Q: What are the two sequences?

A: The target is an NmrA-like domain-containing protein from Dothideomycetes: MENLVEPGLVYTITQLGKIFTACQDGVIPFVSADDIASVAFHALTDAKSHDTDIRILGPENLTYDDIAAKLSKTLGRTIEHVKQDEEGRYQELVQAGVSEYYARFITNLEVKAAGGLEEGSNDAVLKVTGRPPKSFDVFVEENKAVWPL

The starting design is a 92-residue minibinder: QYFRPKKSGLSMKLFEVLRLFIRLKVKNEKDAKKIEDLLYEIMSKDEIDDDEEESYLKEIVDLLKKNNISDGQIKAFKKYFKMFIRANYYHF

In silico complex, binder last:
């Protein structure tokens, strides 16, 4: 979730009304950084052993089209998900100042999502932390000040 | 516009979690300080490649083993250390 509040995507969302990905229609179980950190803390510090092979997943499988629609509703303006092919996404990242190493890393993750490899659902956050994972709507409401109208 | 990676909020949160774990579980103060210094060194760098990541991880894991940290906790540490290194580029 928190990549949407980072300066690069804050710029393209607010100035261009756009989110660029190679994810196509791939669904992603978006999870907050707070939930990841809470699971990590429990996994490292609890006396009870936790299964570290379980994925840390949010409550919803969302596409970037879903993300763009949710942001458009909250911000009161059109935010478009621009679907790029693998090479176009890689070159866009490099031209934006991302290193070739990380541009390839990001593009490979997005292509995996486009292939349906990221889809999933579990109760790991609830089971480890005792709290349900944060929804995307709650995340947006907490962070909406980073996307000025 | 040039996009430049920064240390993300996730990276900062995981850094604090890993450091707190070291303070709570590594009883030898010299070894705990060495591990924390390595984590701070990582935070000072713009990028870490796979070879650097494995080198840092090997040194830290050797110190954790020396301090009788369990295999289960070391496995968890490795997972969240790797996530900490790469946090700027995850979509979660």
């Amino acid at each position: 979730m928190e990549n949407l509040v980072e300066p690069g995507l804050v710029y393209t969302i607010t100035q261009l009304g756009k989110i660029f990905t190679a994810c196509q229609d791939g669904v992603i179980p978006f999870v907050s950084a707070d939930d990841i950190a809470s699971v990590a803390f429990h996994a490292l510090t609890d006396a009870k052993s936790h299964d570290t092979d379980i994925r840390i997943l949010g409550p919803e499988n969302l596409t970037y089209d879903d993300i763009a629609a949710k942001l458009s509703k909250t911000l009161g303006r059109t935010i478009e998900h621009v679907k790029q092919d693998e090479e176009g996404r890689y070159q866009e990242l490099v031209q934006a100042g991302v290193s070739e190493y990380y541009a390839r890393f990001i593009t490979n993750l997005e292509v995996k999502a486009a292939g349906g490899l990221e889809e999933g659902s579990n109760d790991a956050v609830l089971k480890v932390t005792g709290r349900p994972p944060k929804s995307f709507d709650v995340f947006v409401e907490e962070n909406k000040a980073v996307w000025p109208l | 516009q040039y996009f430049r990676p920064k240390k993300s909020g996730l990276s900062m949160k995981l850094f604090e979690v890993l450091r707190l774990f070291i303070r709570l579980k590594v009883k030898n103060e010299k070894d705990a300080k060495k591990i924390e210094d390595l984590l701070y060194e990582i935070m000072s760098k713009d990028e870490i490649d796979d070879d650097e990541e494995e080198s840092y991880l090997k040194e830290i894991v050797d110190l954790l083993k020396k301090n009788n940290i369990s295999d289960g906790q070391i496995k968890a540490f490795k997972k969240y250390f790797k996530m900490f290194i790469r946090a700027n580029y995850y979509h979660f």

All structures and binding outcomes here are computational predictions, not measurements.

Q: Where does the binder sit?

A: Its first and fourth helices lie against the target helix running from Ala33 to Thr45. The fourth also reaches the target's Thr52 to Ile56 loop and a helical patch around Tyr102. The starting design is our baseline until a trial improves on it.

Q: The first trial is Q1M+R4L, in the binder's opening loop. Gln1 touches target Tyr11, while Arg4 has no lasting partner. What happens?

A: Computed binding stays about level. Neither new side chain settles on the target, so the Tyr11 contact seems dispensable.

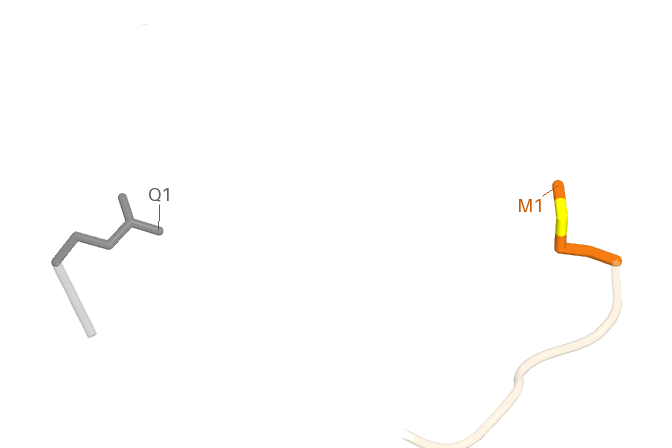
Q1M, with no target residue near enough to draw; close-ups show old side chains in gray, new ones in orange and target residues in blue. Here and below, any dashes link polar atoms that lie close in one sampled model; the text goes by what most predictions agree on, which may be fewer bonds.

Q: And Q1A+K13R? Gln1 meets target Tyr11, and Lys13, in helix 1, lies against target Ala33, Asp34 and Ala37, forming a salt bridge with Asp34.

A: Both swaps together are predicted to be tolerated. Ala1 makes no contact, while Arg13, also long and positive, keeps the lysine's partners and salt bridge.

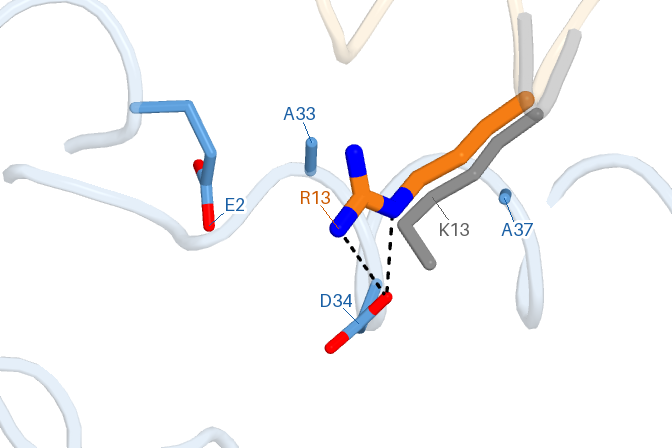
K13R with target Glu2, Ala33, Asp34 and Ala37.

Q: Y2W+H91Q alters both ends. Tyr2 rests on target Ala96, and His91 hydrogen-bonds to target Asn3 and Glu110.

A: Predicted binding hardly moves. Both positions let go of the target, and binder Ala76 leaves target Ala43, suggesting that these contacts contribute little.

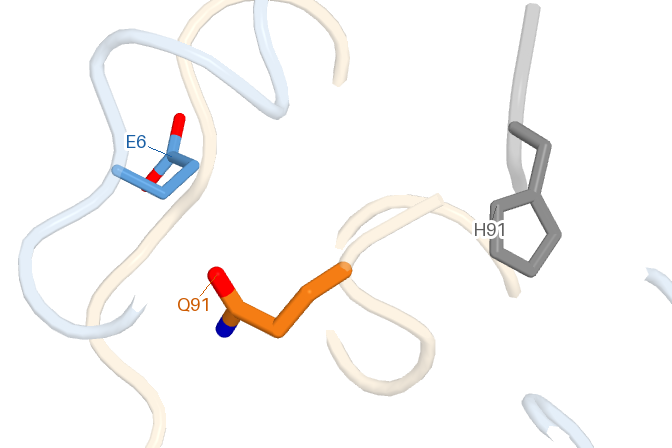
H91Q near target Glu6, with the old binder overlaid on the new pose.

Q: What about I42V+Y89G? Ile42, in helix 2, has no regular target partner, and Tyr89, in helix 4, nestles against target Tyr102, Phe105 and Ile106.

A: The pair is predicted to be tolerated. Neither new residue engages the target, but the binder repositions and its Phe92 finds target Val98, which may offset the lost ring.

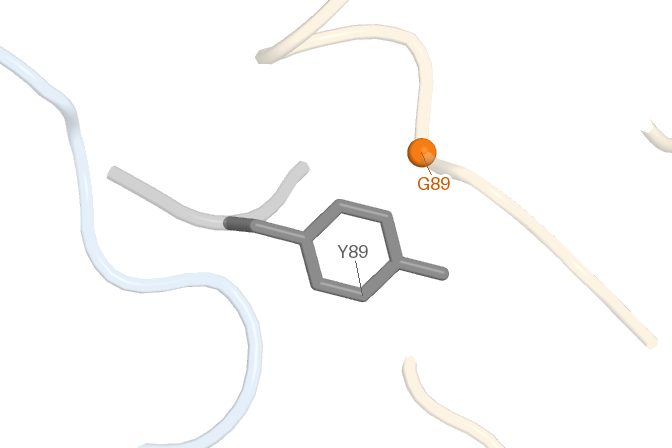
Y89G in an overlay of the two poses, with no target residue close enough to show.

Q: Q73R+Y80F falls in helix 4. Gln73 hydrogen-bonds to the backbone of target Leu44, and Tyr80 sits against target Ala40 and Ile56.

A: This is predicted to boost binding, and it becomes the baseline. Arg73 bonds to the backbone of both Leu44 and Asp46 on the target. Phe80 adds target Val39 and Ala43, and binder Tyr90 reaches target Leu109. Arginine suits the exposed carbonyls at a helix end, and a ring without a hydroxyl suits a nonpolar patch, so either swap could be responsible.

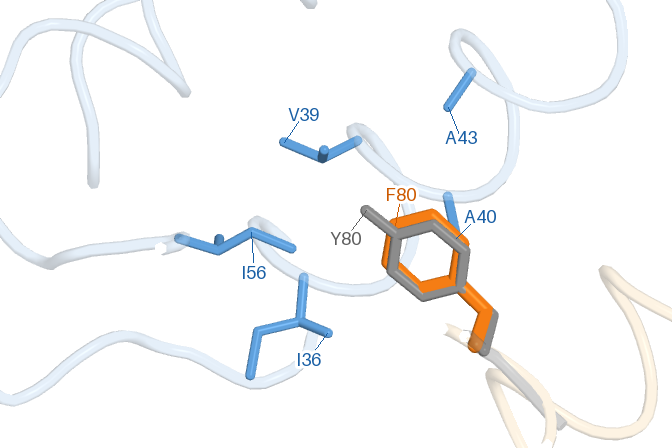
Y80F among target Ile36, Val39, Ala40, Ala43 and Ile56.

Q: How does L10W+H91Q fare? Leu10, in helix 1, contacts target Ala33 and Ile36, while His91 now only brushes target Asn3.

A: Computed binding goes down. Trp10 touches target Glu2 and Ala33 but misses Ile36, and binder Lys13 loses target Ala37. Gln91 still brushes Asn3 and was tolerated earlier, so the bulky tryptophan is the likelier cause.

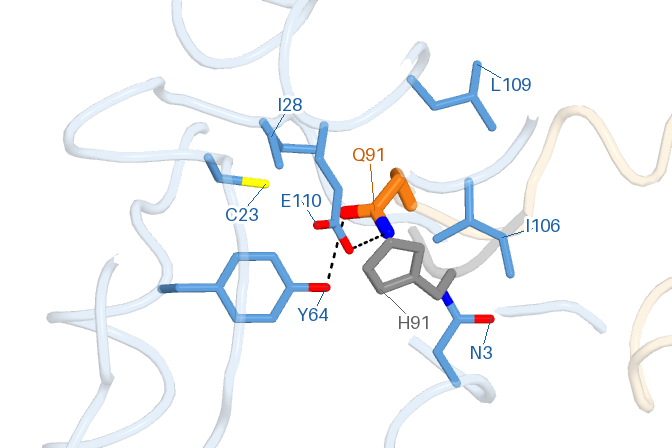
H91Q with target Asn3, Cys23, Ile28, Tyr64, Ile106, Leu109 and Glu110.

Q: Next is P5F+F77Y. Loop residue Pro5 grazes target Gly97, and Phe77, in helix 4, grazes target Leu44.

A: The pair is predicted to diminish binding sharply. Phe5 finds no partner. Tyr77 leans on Leu44, but binder Arg73 loses its backbone hydrogen bonds and Ala76 leaves target Ala43. The added hydroxyl may disturb that corner, though losing the proline could also matter.

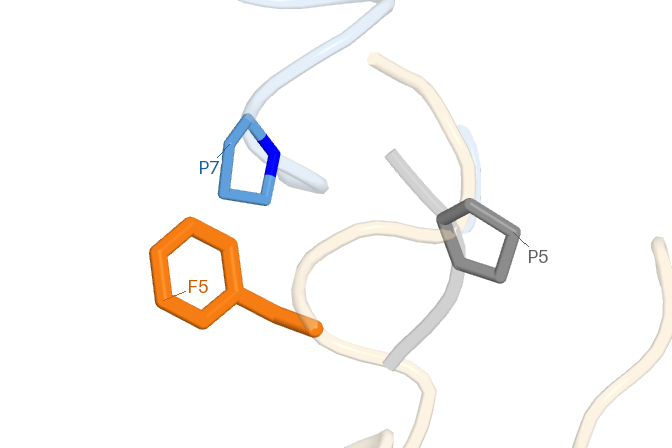
P5F near target Pro7, with the old binder overlaid on the new pose.

Q: What of E47D+F80I? Loop residue Glu47 hydrogen-bonds to target Ser99 and touches Tyr102, while Phe80 covers target Val39, Ala40, Ala43 and Ile56.

A: The prediction is weaker binding. Asp47 loses both partners, Ile80 meets only target Ala40 and Leu44, and the binder moves, breaking Lys79's bond to target Ile54. Both replacements may simply be too short.

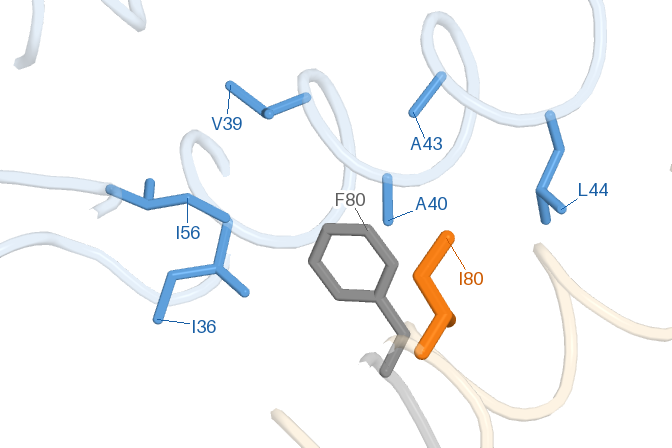
F80I with target Ile36, Val39, Ala40, Ala43, Leu44 and Ile56.

Q: And L14W+F80W? Leu14, in helix 1, skims target Ile36, Ala37 and Ala40, and Phe80 occupies the neighboring nonpolar patch.

A: This is predicted to be severely damaging. No reliable bound arrangement emerges, so new contacts cannot be assigned. Two tryptophans might overcrowd the same helix face.

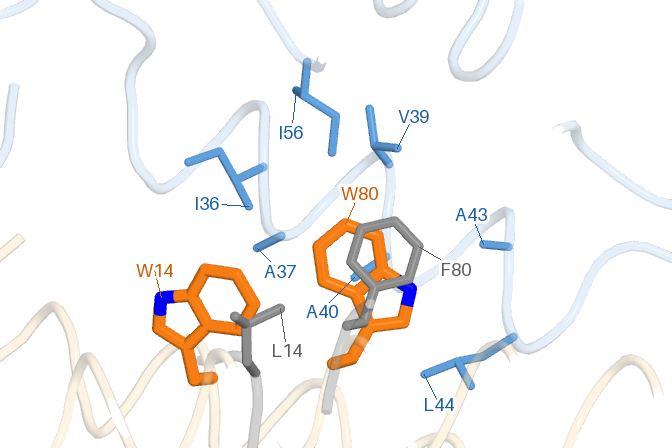
L14W+F80W with target Ile36, Ala37, Val39, Ala40, Ala43, Leu44 and Ile56.

Q: Consider Y2F+G9I. Tyr2 lightly touches target Ala96, and Gly9, in helix 1, makes a backbone hydrogen bond to target Glu6.

A: Computed binding goes up, making this the new baseline. Phe2 stays off the target, while Ile9 keeps the bond and lies against target Glu2 and Glu6. Binder Arg73 also settles against target Leu44, although Lys13 and Asp50 each lose a partner. Isoleucine plausibly fills space that glycine leaves empty, but neither swap is tested alone.

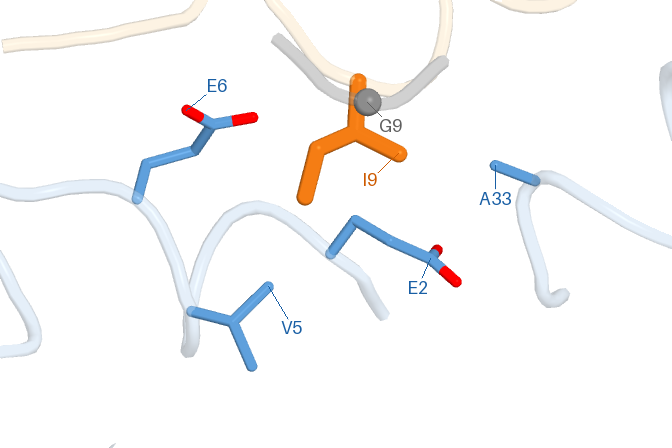
G9I with target Glu2, Val5, Glu6 and Ala33.

Q: Then comes I9L+K25Y, both in helix 1. Ile9 has those glutamate contacts, and Lys25 touches target Thr45.

A: Binding is predicted to fall. Leu9 keeps Glu2 and the backbone bond, but its side chain leaves Glu6. Tyr25 adds a bond to Thr45's backbone, while binder Arg73 and Ala76 lose some packing. Isoleucine's branching may fit better, though the tyrosine could share the blame.

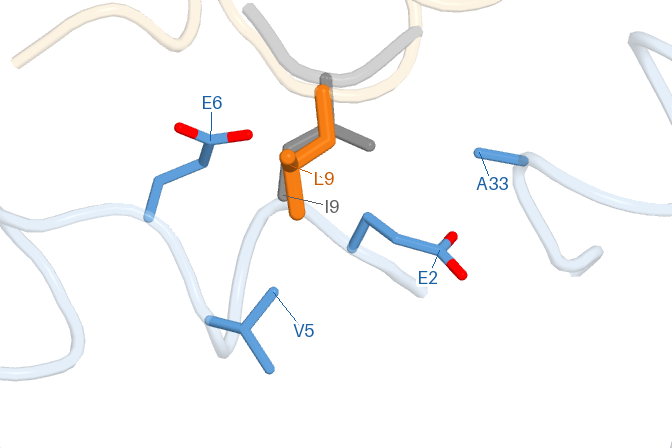
I9L with target Glu2, Val5, Glu6 and Ala33.

Q: In R4E+G72Y, neither loop residue Arg4 nor Gly72 of helix 4 normally meets the target. What is the result?

A: There is little predicted change. Glu4 remains free, while Tyr72 bonds to the backbone of target Ala47 and touches Lys48 and Ser49. Losses at binder Asp46, Arg73 and Ala76 may cancel the gains.

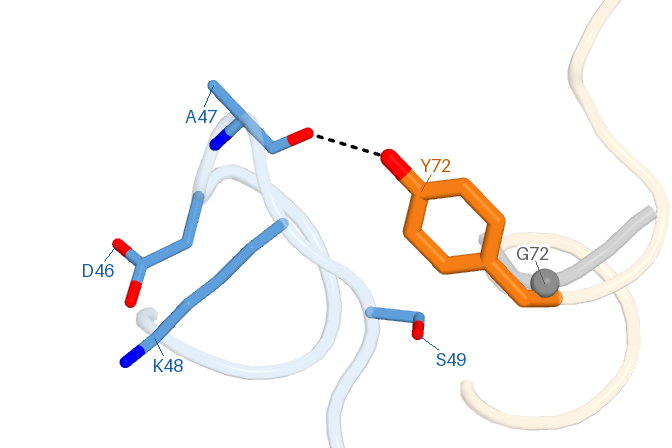
G72Y with target Asp46, Ala47, Lys48 and Ser49.

Q: What about F3H+P5A, where neither loop residue holds the target in this baseline?

A: The swaps are predicted to be tolerated. Both new residues stay unengaged, which probably explains it, though binder Phe92 picks up target Cys23.

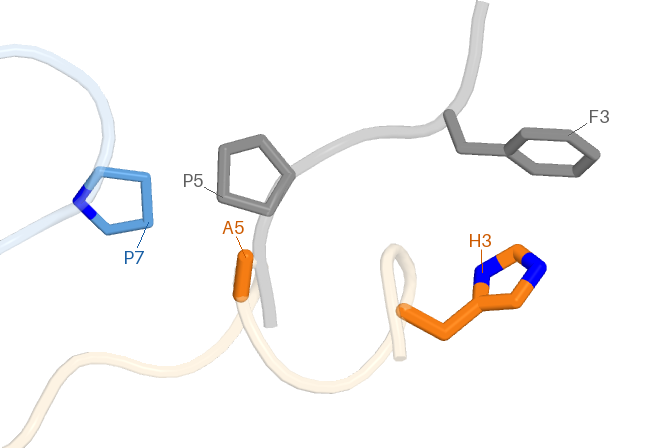
F3H+P5A near target Pro7, with the old binder overlaid on the new pose.

Q: And Q1N+K6Y? These loop residues also lack stable partners here.

A: Computed binding is essentially unchanged. Asn1 stays free, while Tyr6 hydrogen-bonds to target Glu6 and rests on Pro7. Contacts from this possibly flexible loop seem to be worth little.

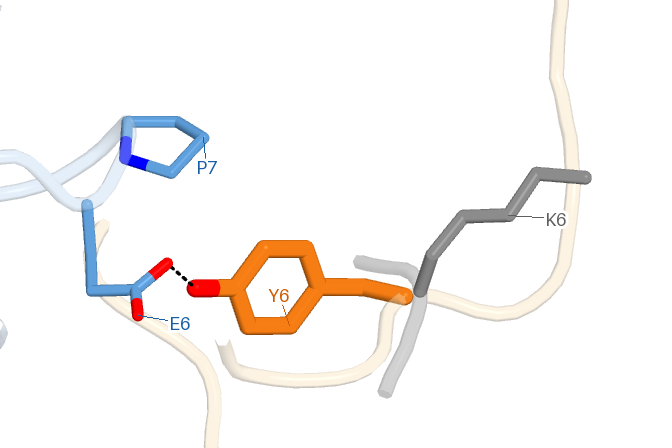
K6Y with target Glu6 and Pro7.

Q: K13V+L20F is in helix 1. Lys13 touches target Ala33 and pairs with Asp34, and Leu20 lies against target Phe41.

A: This is predicted to diminish binding. Val13 reaches only target Ala37, while Phe20 keeps Phe41 and adds Thr45. Since arginine was tolerated at 13, the missing salt bridge is a plausible cause, although the larger Phe20 may contribute.

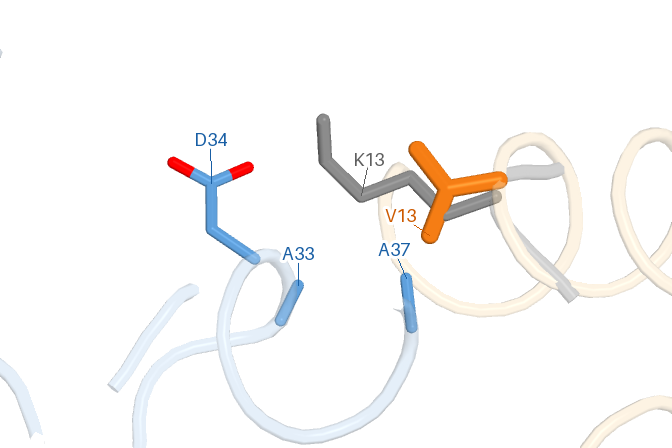
K13V with target Ala33, Asp34 and Ala37.

Q: How about R73Q+N88H, in helix 4? Arg73 bonds to the backbone of target Leu44 and Asp46 and leans on Leu44, while Asn88 brushes target Tyr102.

A: Computed binding goes down. Gln73 keeps only the Leu44 bond, His88 has no partner, and the binder sits differently. This supports a role for arginine without isolating it.

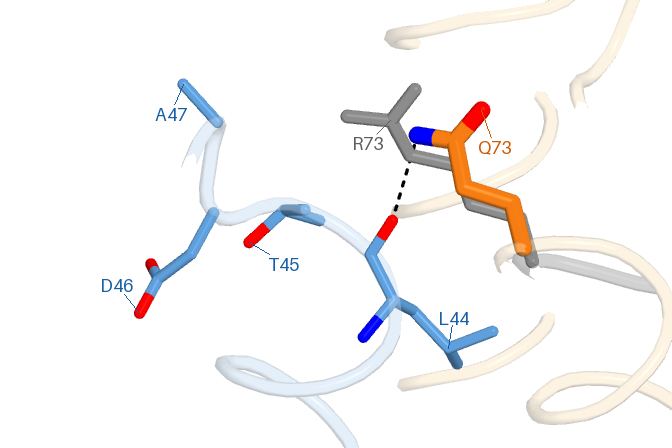
R73Q with target Leu44, Thr45, Asp46 and Ala47.

Q: And F80H+N88M? Phe80 now covers target Val39, Ala40 and Ile56, and Asn88 brushes target Tyr102.

A: The combination is predicted to be damaging. His80 retains only Ala40, and Met88 makes no contact. A smaller, polar ring probably suits this patch poorly, though losing Asn88 may matter both here and in the previous trial.

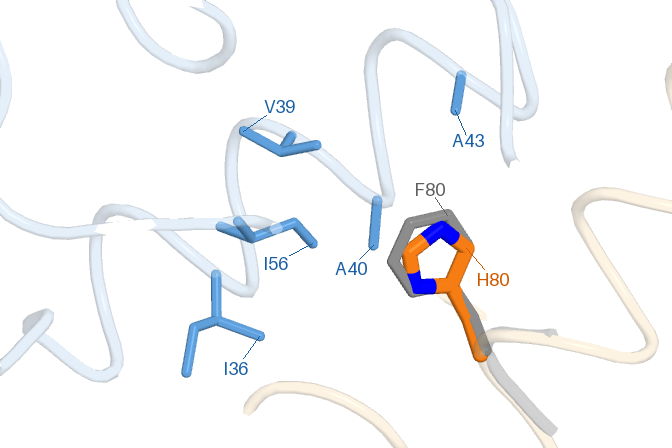
F80H with target Ile36, Val39, Ala40, Ala43 and Ile56.

Q: What does K45M+K79Y do? Loop residue Lys45 has no regular target partner. Lys79, in helix 4, touches target Thr52 and hydrogen-bonds to the backbone of Thr52 and Ile54.

A: Predicted binding drops. Met45 stays unengaged, and Tyr79 merely skims target Thr52, Ile54 and Ile56. A rigid ring probably cannot replace a flexible amine that reaches those backbone carbonyls.

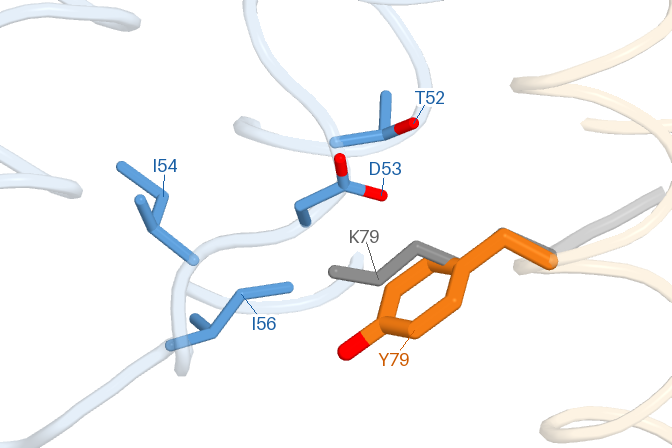
K79Y with target Thr52, Asp53, Ile54 and Ile56.

Q: Which design comes out best?

A: The one carrying Y2F+G9I+Q73R+Y80F, which has a confidently modelled interface and is predicted to bind better than the start: QFFRPKKSILSMKLFEVLRLFIRLKVKNEKDAKKIEDLLYEIMSKDEIDDDEEESYLKEIVDLLKKNNISDGRIKAFKKFFKMFIRANYYHF

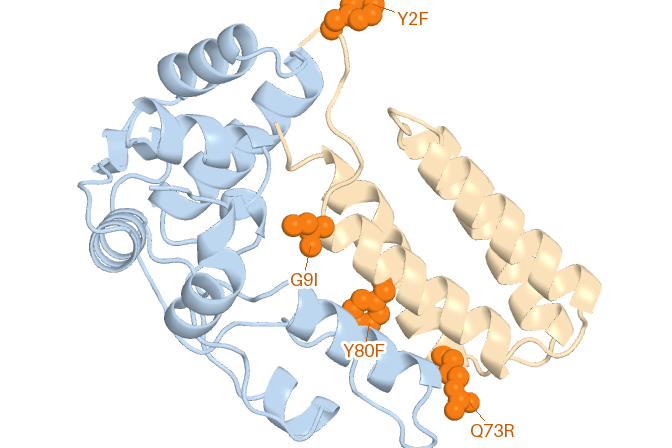
The final complex, with the target in pale blue, the binder in pale orange and the changed side chains as orange spheres.

Q: So what does this target want from a binder?

A: The swaps come in pairs, so individual preferences are inferred. The predictions favor closely fitted nonpolar side chains along the target's Ala33 to Leu44 face: binder Leu10, Val17, Leu20, Phe21, Phe77 and Phe80, with Ile9 against target Glu2 and Glu6.

Around that core they favor long, positive side chains: lysine or arginine at 13 for target Asp34, Arg73 for the backbone of target Leu44 and Asp46, and Lys79 for that of Thr52 and Ile54.

They disfavor tryptophan in the core, tyrosine at 77 or 79, and smaller or more polar residues at 80. Extra contacts at the fringe bring little predicted benefit.